Biochemist: How does a small protein grip a surface that combines an exposed strand edge, greasy side chains and an acidic helix? That is the problem at this site on thiamine-phosphate pyrophosphorylase from Alphaproteobacteria.

The target sequence is: MKLDPFYLIVDNADWVERLVPLGIKLIQLRMKNKNIEIINHHIKRAKNICDKFGAQLVINDYWKIAIDEKCDFIHLGQEDLCNADIPAIRKNGIKFGLSTHDEHELDISMSVSPEYIALGPIYPTILKK

The starting minibinder, 72 residues long, is: FQLQIPYNEKAKESGLIREIWKAYKKVREEGDEEDMEELKELLKKLFKILGGSDEDDEEIIQSMLKQILQLQ

Structure prediction before any mutation:
Amino acid sequence: MKLDPFYLIVDNADWVERLVPLGIKLIQLRMKNKNIEIINHHIKRAKNICDKFGAQLVINDYWKIAIDEKCDFIHLGQEDLCNADIPAIRKNGIKFGLSTHDEHELDISMSVSPEYIALGPIYPTILKK
Amino acid sequence: FQLQIPYNEKAKESGLIREIWKAYKKVREEGDEEDMEELKELLKKLFKILGGSDEDDEEIIQSMLKQILQLQ
């Protein structure tokens, strides 16, 4: 997949519905600490508007919902990667990108052939782990 | 913010991903103009391997660098 220079991350479908008609072509829906039924509802809304305008939606974490709703792109952190059924994700035609925060995570990510690798915050040893 | 690096087997075999990670770390920790230029040149090499056009790649790379600068 070709990355768009404007890869926005939003935490609700209201933002997706507002931004995608304005020309945003790549957008990640990242919802934390919400009821799963609410998250599923937002994913449905986001997918509907992204399909309508031809924008690429990326679902953060919730790969089971992405399978159920026939999304085609997800983003996983390392903990989610460890718990995810990667064969099932691939079987359903879902592509994924991965977060990495150090060389160990980078090596893991390169071993599973994602579509992109995200280089996360890097902390100096002196300041933070 | 996370720096989003496109990936495929050519990128893996090139060794550029690890070089980009190291260069990004330098920029983020206390980088100067030379460190930012090194990161920029590595990103150019990567996008070339991935088969992008020079014009589109430059726009994407400039957007990435601008976002990195906004992180302070």

Structural biologist: The binder lays a short strand along target I117 and L119, while its second helix faces target E103, D107 and M110. All the structures and outcomes we discuss come from computation, without experimental testing.

Biochemist: The first step is K22R, in that helix. Binder K22 only grazes target E103. What happens?

Structural biologist: The modelled interaction gets stronger, and the change is kept. R22 lies against E103 and forms a salt bridge with it, probably because arginine's longer reach and broad charged tip suit that carboxylate.

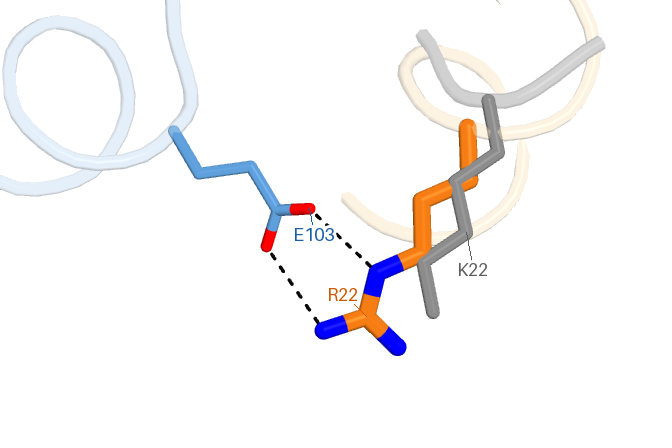
K22R beside target E103, with the old side chain gray, the new one orange and target residues blue. Throughout, dashed lines are the polar contacts of just the one model drawn; the discussion ignores those that don't recur across predictions.

Biochemist: Further along, binder K25 rests on target I122. What about K25W?

Structural biologist: The modelled interface deteriorates, so lysine stays. Tryptophan settles on target G120 and P121 instead, and packing against target L3, P5 and L106 is lost. The bulky ring may unseat other parts of the binder.

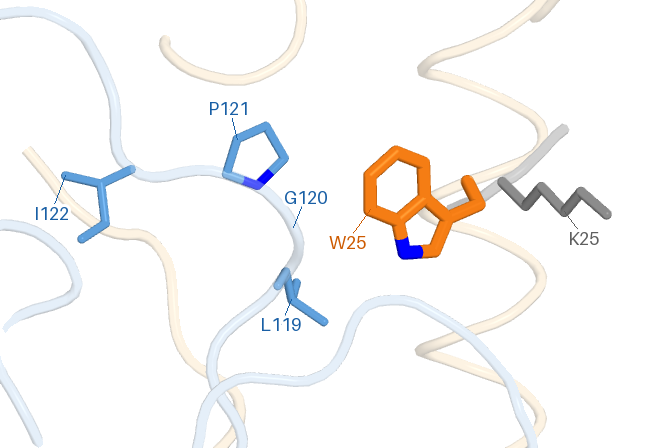
K25W with target L119, G120, P121 and I122.

Biochemist: In the binder's strand, Q4 touches target L3, Y7 and Y116. How does Q4P fare?

Structural biologist: It improves the modelled interface and is carried forward. Proline touches the same three residues, and its rigid, nonpolar ring may fit them better. The binder's tip also rearranges: F1 and Q2 gain hydrogen bonds to the backbone of target Y123 and L119, respectively, while binder L3 loses its bond to L119.

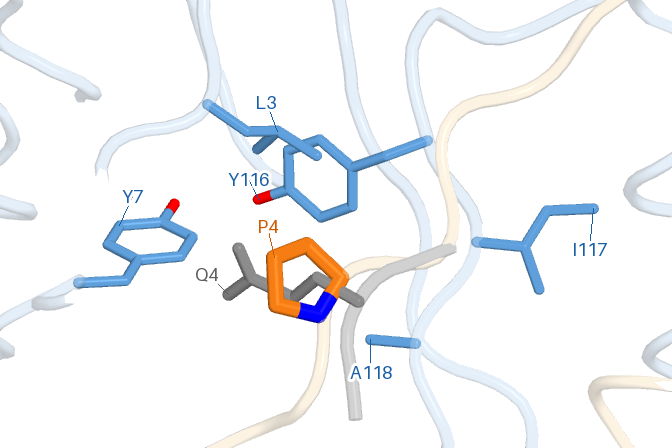
Q4P among target L3, Y7, Y116, I117 and A118.

Biochemist: Binder S63, in the fourth helix, sits against target P5. What does S63M do?

Structural biologist: The modelled interaction gets weaker, and serine remains. Methionine contacts target F6 in place of P5, suggesting that the longer side chain cannot occupy the same spot.

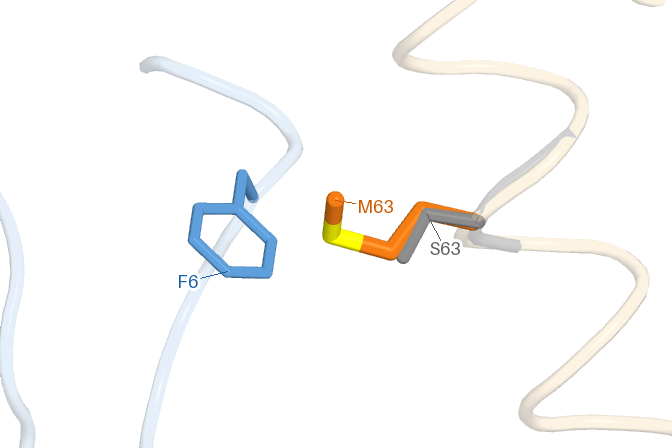
S63M near target F6, with the old binder laid onto the new pose.

Biochemist: Next is F1Y/R28Q. Binder F1 pairs with the backbone of target Y123, while R28, in the second helix, leans on target L119 and hydrogen-bonds to its backbone.

Structural biologist: Together they weaken the modelled interaction, and neither is kept. Y1 only skims target L119 through P121, and Q28 moves its packing and hydrogen bond to target I122. Either change could be responsible.

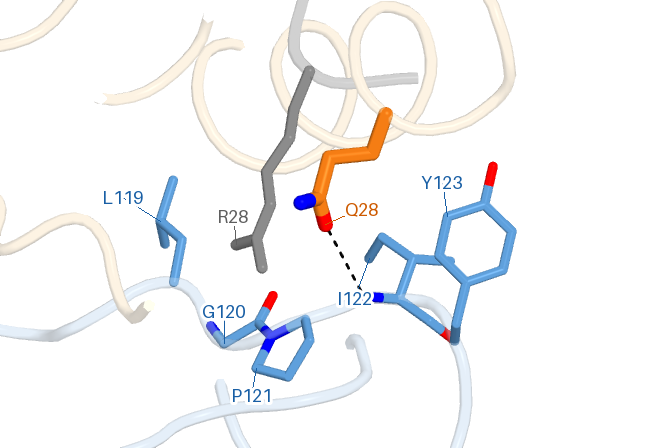
R28Q alongside target L119 through Y123.

Biochemist: In the first helix, binder K12 touches target M110 and hydrogen-bonds to its backbone. What comes of K12R?

Structural biologist: The modelled interaction is about the same, so K12 stays. Arginine keeps the packing without the hydrogen bond, which suggests that this bond contributes little.

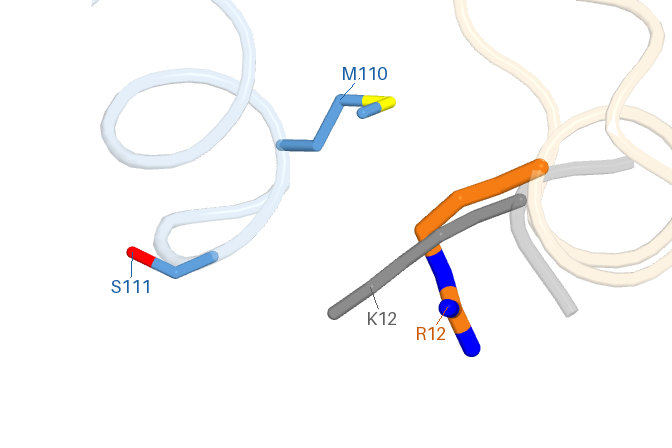
K12R next to target M110 and S111.

Biochemist: Binder Y7, just after the strand, lies against target M110, S113 and P114, with hydrogen bonds to the backbone of M110 and E115. And Y7R?

Structural biologist: The modelled interface deteriorates sharply, and tyrosine is retained. Arginine keeps the backbone pairing with E115 and touches it and S113, but loses M110 and P114. This niche probably needs tyrosine's combination of a ring for packing and a hydroxyl for hydrogen bonding.

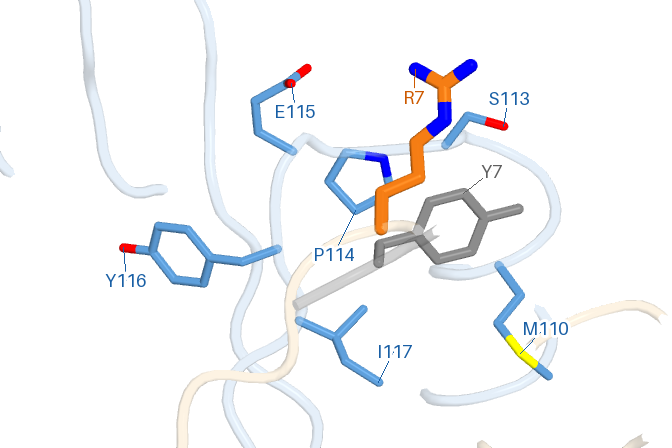
Y7R with target M110 and S113 through I117.

Biochemist: Binder Q67, in the fourth helix, hydrogen-bonds to the backbone of target P5. What follows from Q67L?

Structural biologist: A weaker modelled interaction, so the change is dropped. Leucine's side chain cannot make that bond and hardly reaches P5, though this alone need not explain the result.

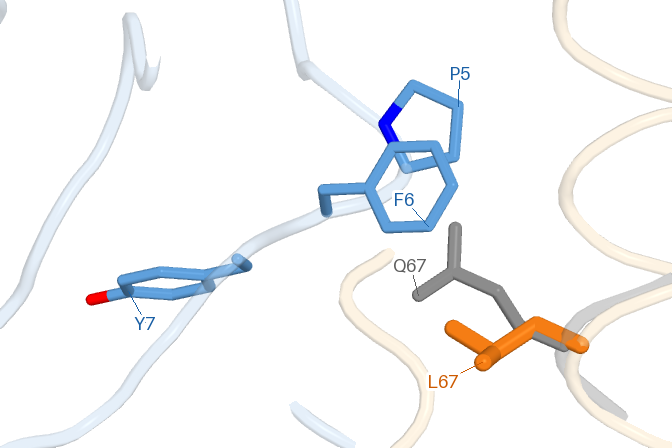
Q67L near target P5, F6 and Y7.

Biochemist: Y24F removes a hydroxyl from the binder's second helix, where Y24 rests on target L119. Does it matter?

Structural biologist: The modelled interface holds roughly steady, and Y24 stays. Phenylalanine contacts target L119 and I122, so the ring seems to be the useful part.

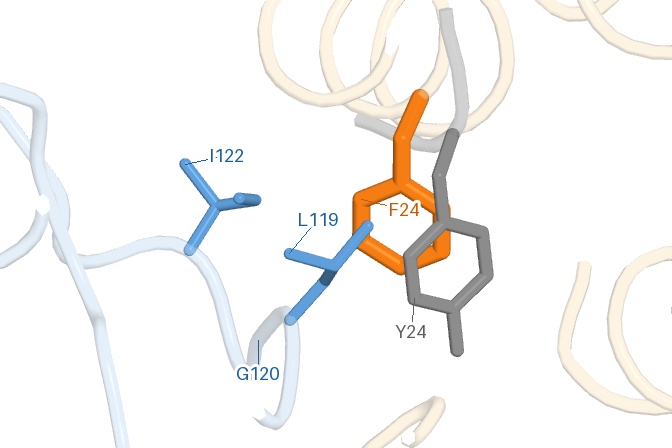
Y24F beside target L119, G120 and I122.

Biochemist: What about P4Y/I60Y? Binder P4 sits against target L3, Y7 and Y116, while I60, in the fourth helix, just brushes target L3.

Structural biologist: The modelled interaction gets weaker than in the best design so far, and both changes are discarded. Y4 trades target L3 for A118. Y60 contacts target K2, L3 and P5 and hydrogen-bonds to the backbone of that L3. Losing proline's rigidity might outweigh these additions, but the two effects cannot be separated.

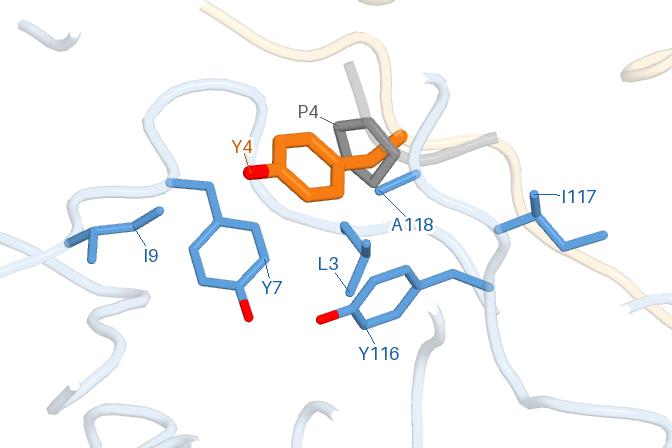
P4Y among target L3, Y7, I9 and Y116 through A118.

Biochemist: Back to binder Q67 and its hydrogen bond to target P5. How does Q67P compare?

Structural biologist: It leaves the modelled interaction much as it is, so glutamine stays. Proline makes no lasting target contact, and the binder shifts its pose. The hydrogen bond therefore looks dispensable, and the contacts do not explain why leucine fares worse.

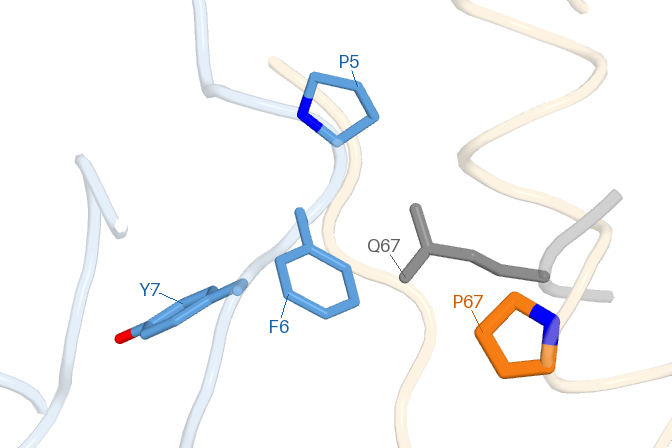
Q67P near target P5, F6 and Y7.

Biochemist: Binder E9, in the first helix, hydrogen-bonds to target S113. What if E9D shortens it?

Structural biologist: There is little difference in the modelled interface, and E9 remains. Aspartate scarcely reaches S113, so that bond is probably a minor contributor.

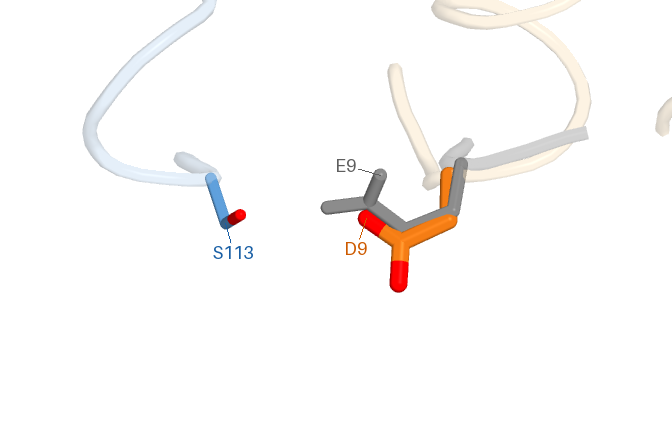
E9D beside target S113.

Biochemist: In the strand, binder P6 touches target L3. What does P6W bring?

Structural biologist: The modelled interface deteriorates, and proline is kept. Tryptophan spreads across target M1, K2, L3, F73, E115 and Y116, so the extent of contact does not explain it. Proline may help hold the strand in a suitable shape.

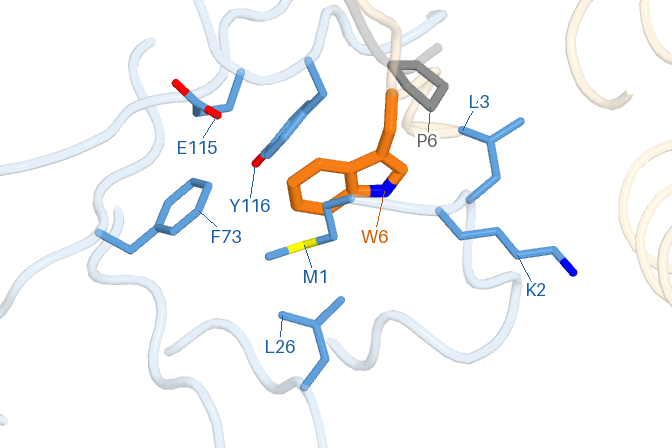
P6W with target M1, K2, L3, F73, E115 and Y116.

Biochemist: The next step is I17M/D56E. Binder I17, in the second helix, contacts target M110, while D56, in the fourth, has no consistent partner at this stage.

Structural biologist: The modelled interaction gets stronger, and both changes carry forward. M17 still meets M110, and E56 lightly touches target K2. Binder L3 regains its backbone bond to target L119, and binder I5 and R22 pick up packing, while F1 and Q2 lose contacts. Similar strand rearrangements accompany unhelpful changes too. Methionine's flexibility or glutamate's reach may help, but neither is isolated.

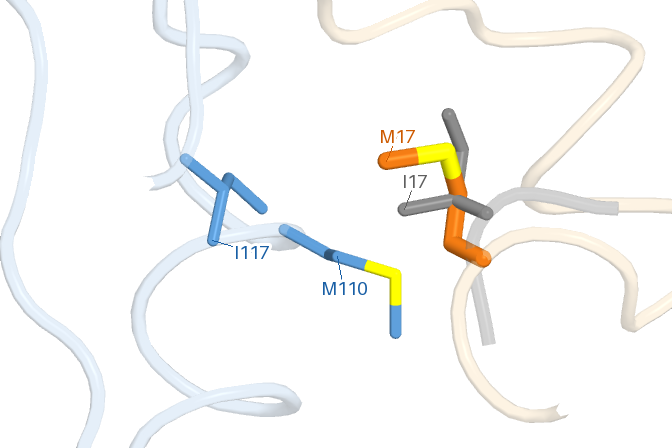
I17M beside target M110 and I117.

Biochemist: Binder G52 lies in a loop, with no regular target contact. What happens with G52Y?

Structural biologist: The modelled interface improves, making this the best design so far. Y52 lies against target K2, and binder I60 regains contact with target P5. The ring plausibly gives the lysine a surface to rest on, which glycine cannot offer.

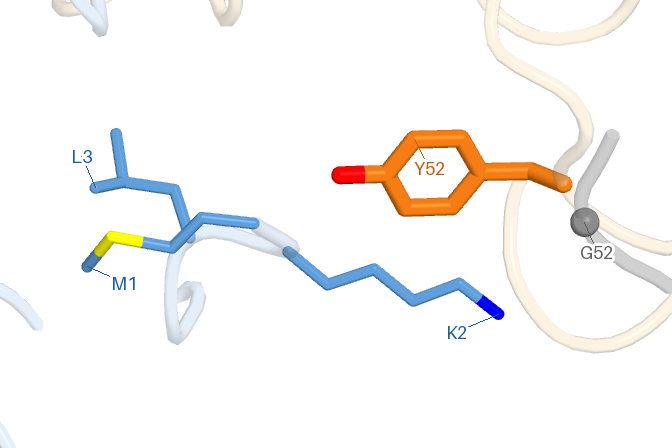
G52Y near target M1, K2 and L3.

Biochemist: Binder R18, in the second helix, forms salt bridges with target E103 and D107. And R18K?

Structural biologist: The modelled interaction is essentially unchanged, so arginine stays. Lysine keeps the bridge to D107, loses E103 and touches target M110. That packing may compensate, or binder R22 may be partner enough for E103.

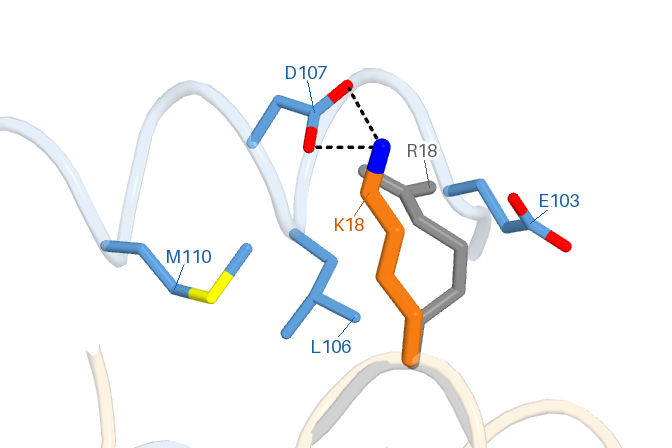
R18K with target E103, L106, D107 and M110.

Biochemist: Which design comes out best overall?

Structural biologist: The one carrying Q4P/I17M/K22R/G52Y/D56E. Its modelled interaction is far stronger than the starting design's, and its interface is predicted with confidence.

Its sequence is: FQLPIPYNEKAKESGLMREIWRAYKKVREEGDEEDMEELKELLKKLFKILGYSDEEDEEIIQSMLKQILQLQ

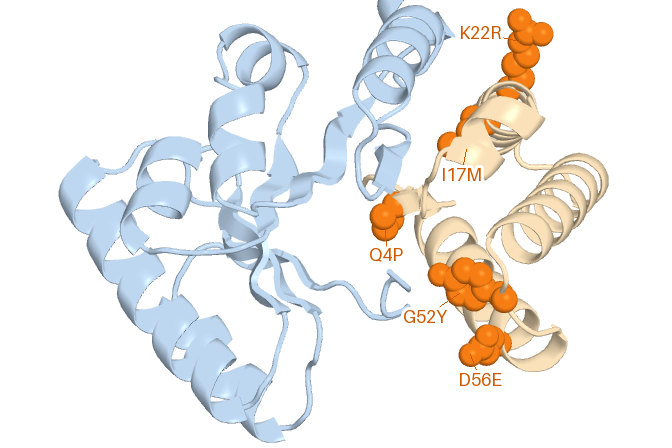
The final complex, with the target pale blue, the binder pale orange and side chains that differ from the start as orange spheres.

Biochemist: So what does this target want from a binder?

Structural biologist: The predictions favor a strand in which binder L3 and I5 pair with the backbone of target L119 and I117, with prolines at positions 4 and 6 and a tyrosine at 7 against target M110 and P114. On the second helix, they favor positive side chains at 18 and 22, particularly arginine at 22, facing the acidic patch of target E103 and D107. Binder M17, W21 and an aromatic ring at 24 cover the nonpolar surface of target L106, M110, L119 and I122, although W21 is never varied. At the edge, binder Y52 and E56 meet target K2 with packing and, in the final model, a salt bridge.

They argue most clearly against replacing binder Y7 with arginine. They also disfavor tryptophan at 6 or 25, methionine at 63 and leucine at 67, so extra bulk or grease needs a place where it fits.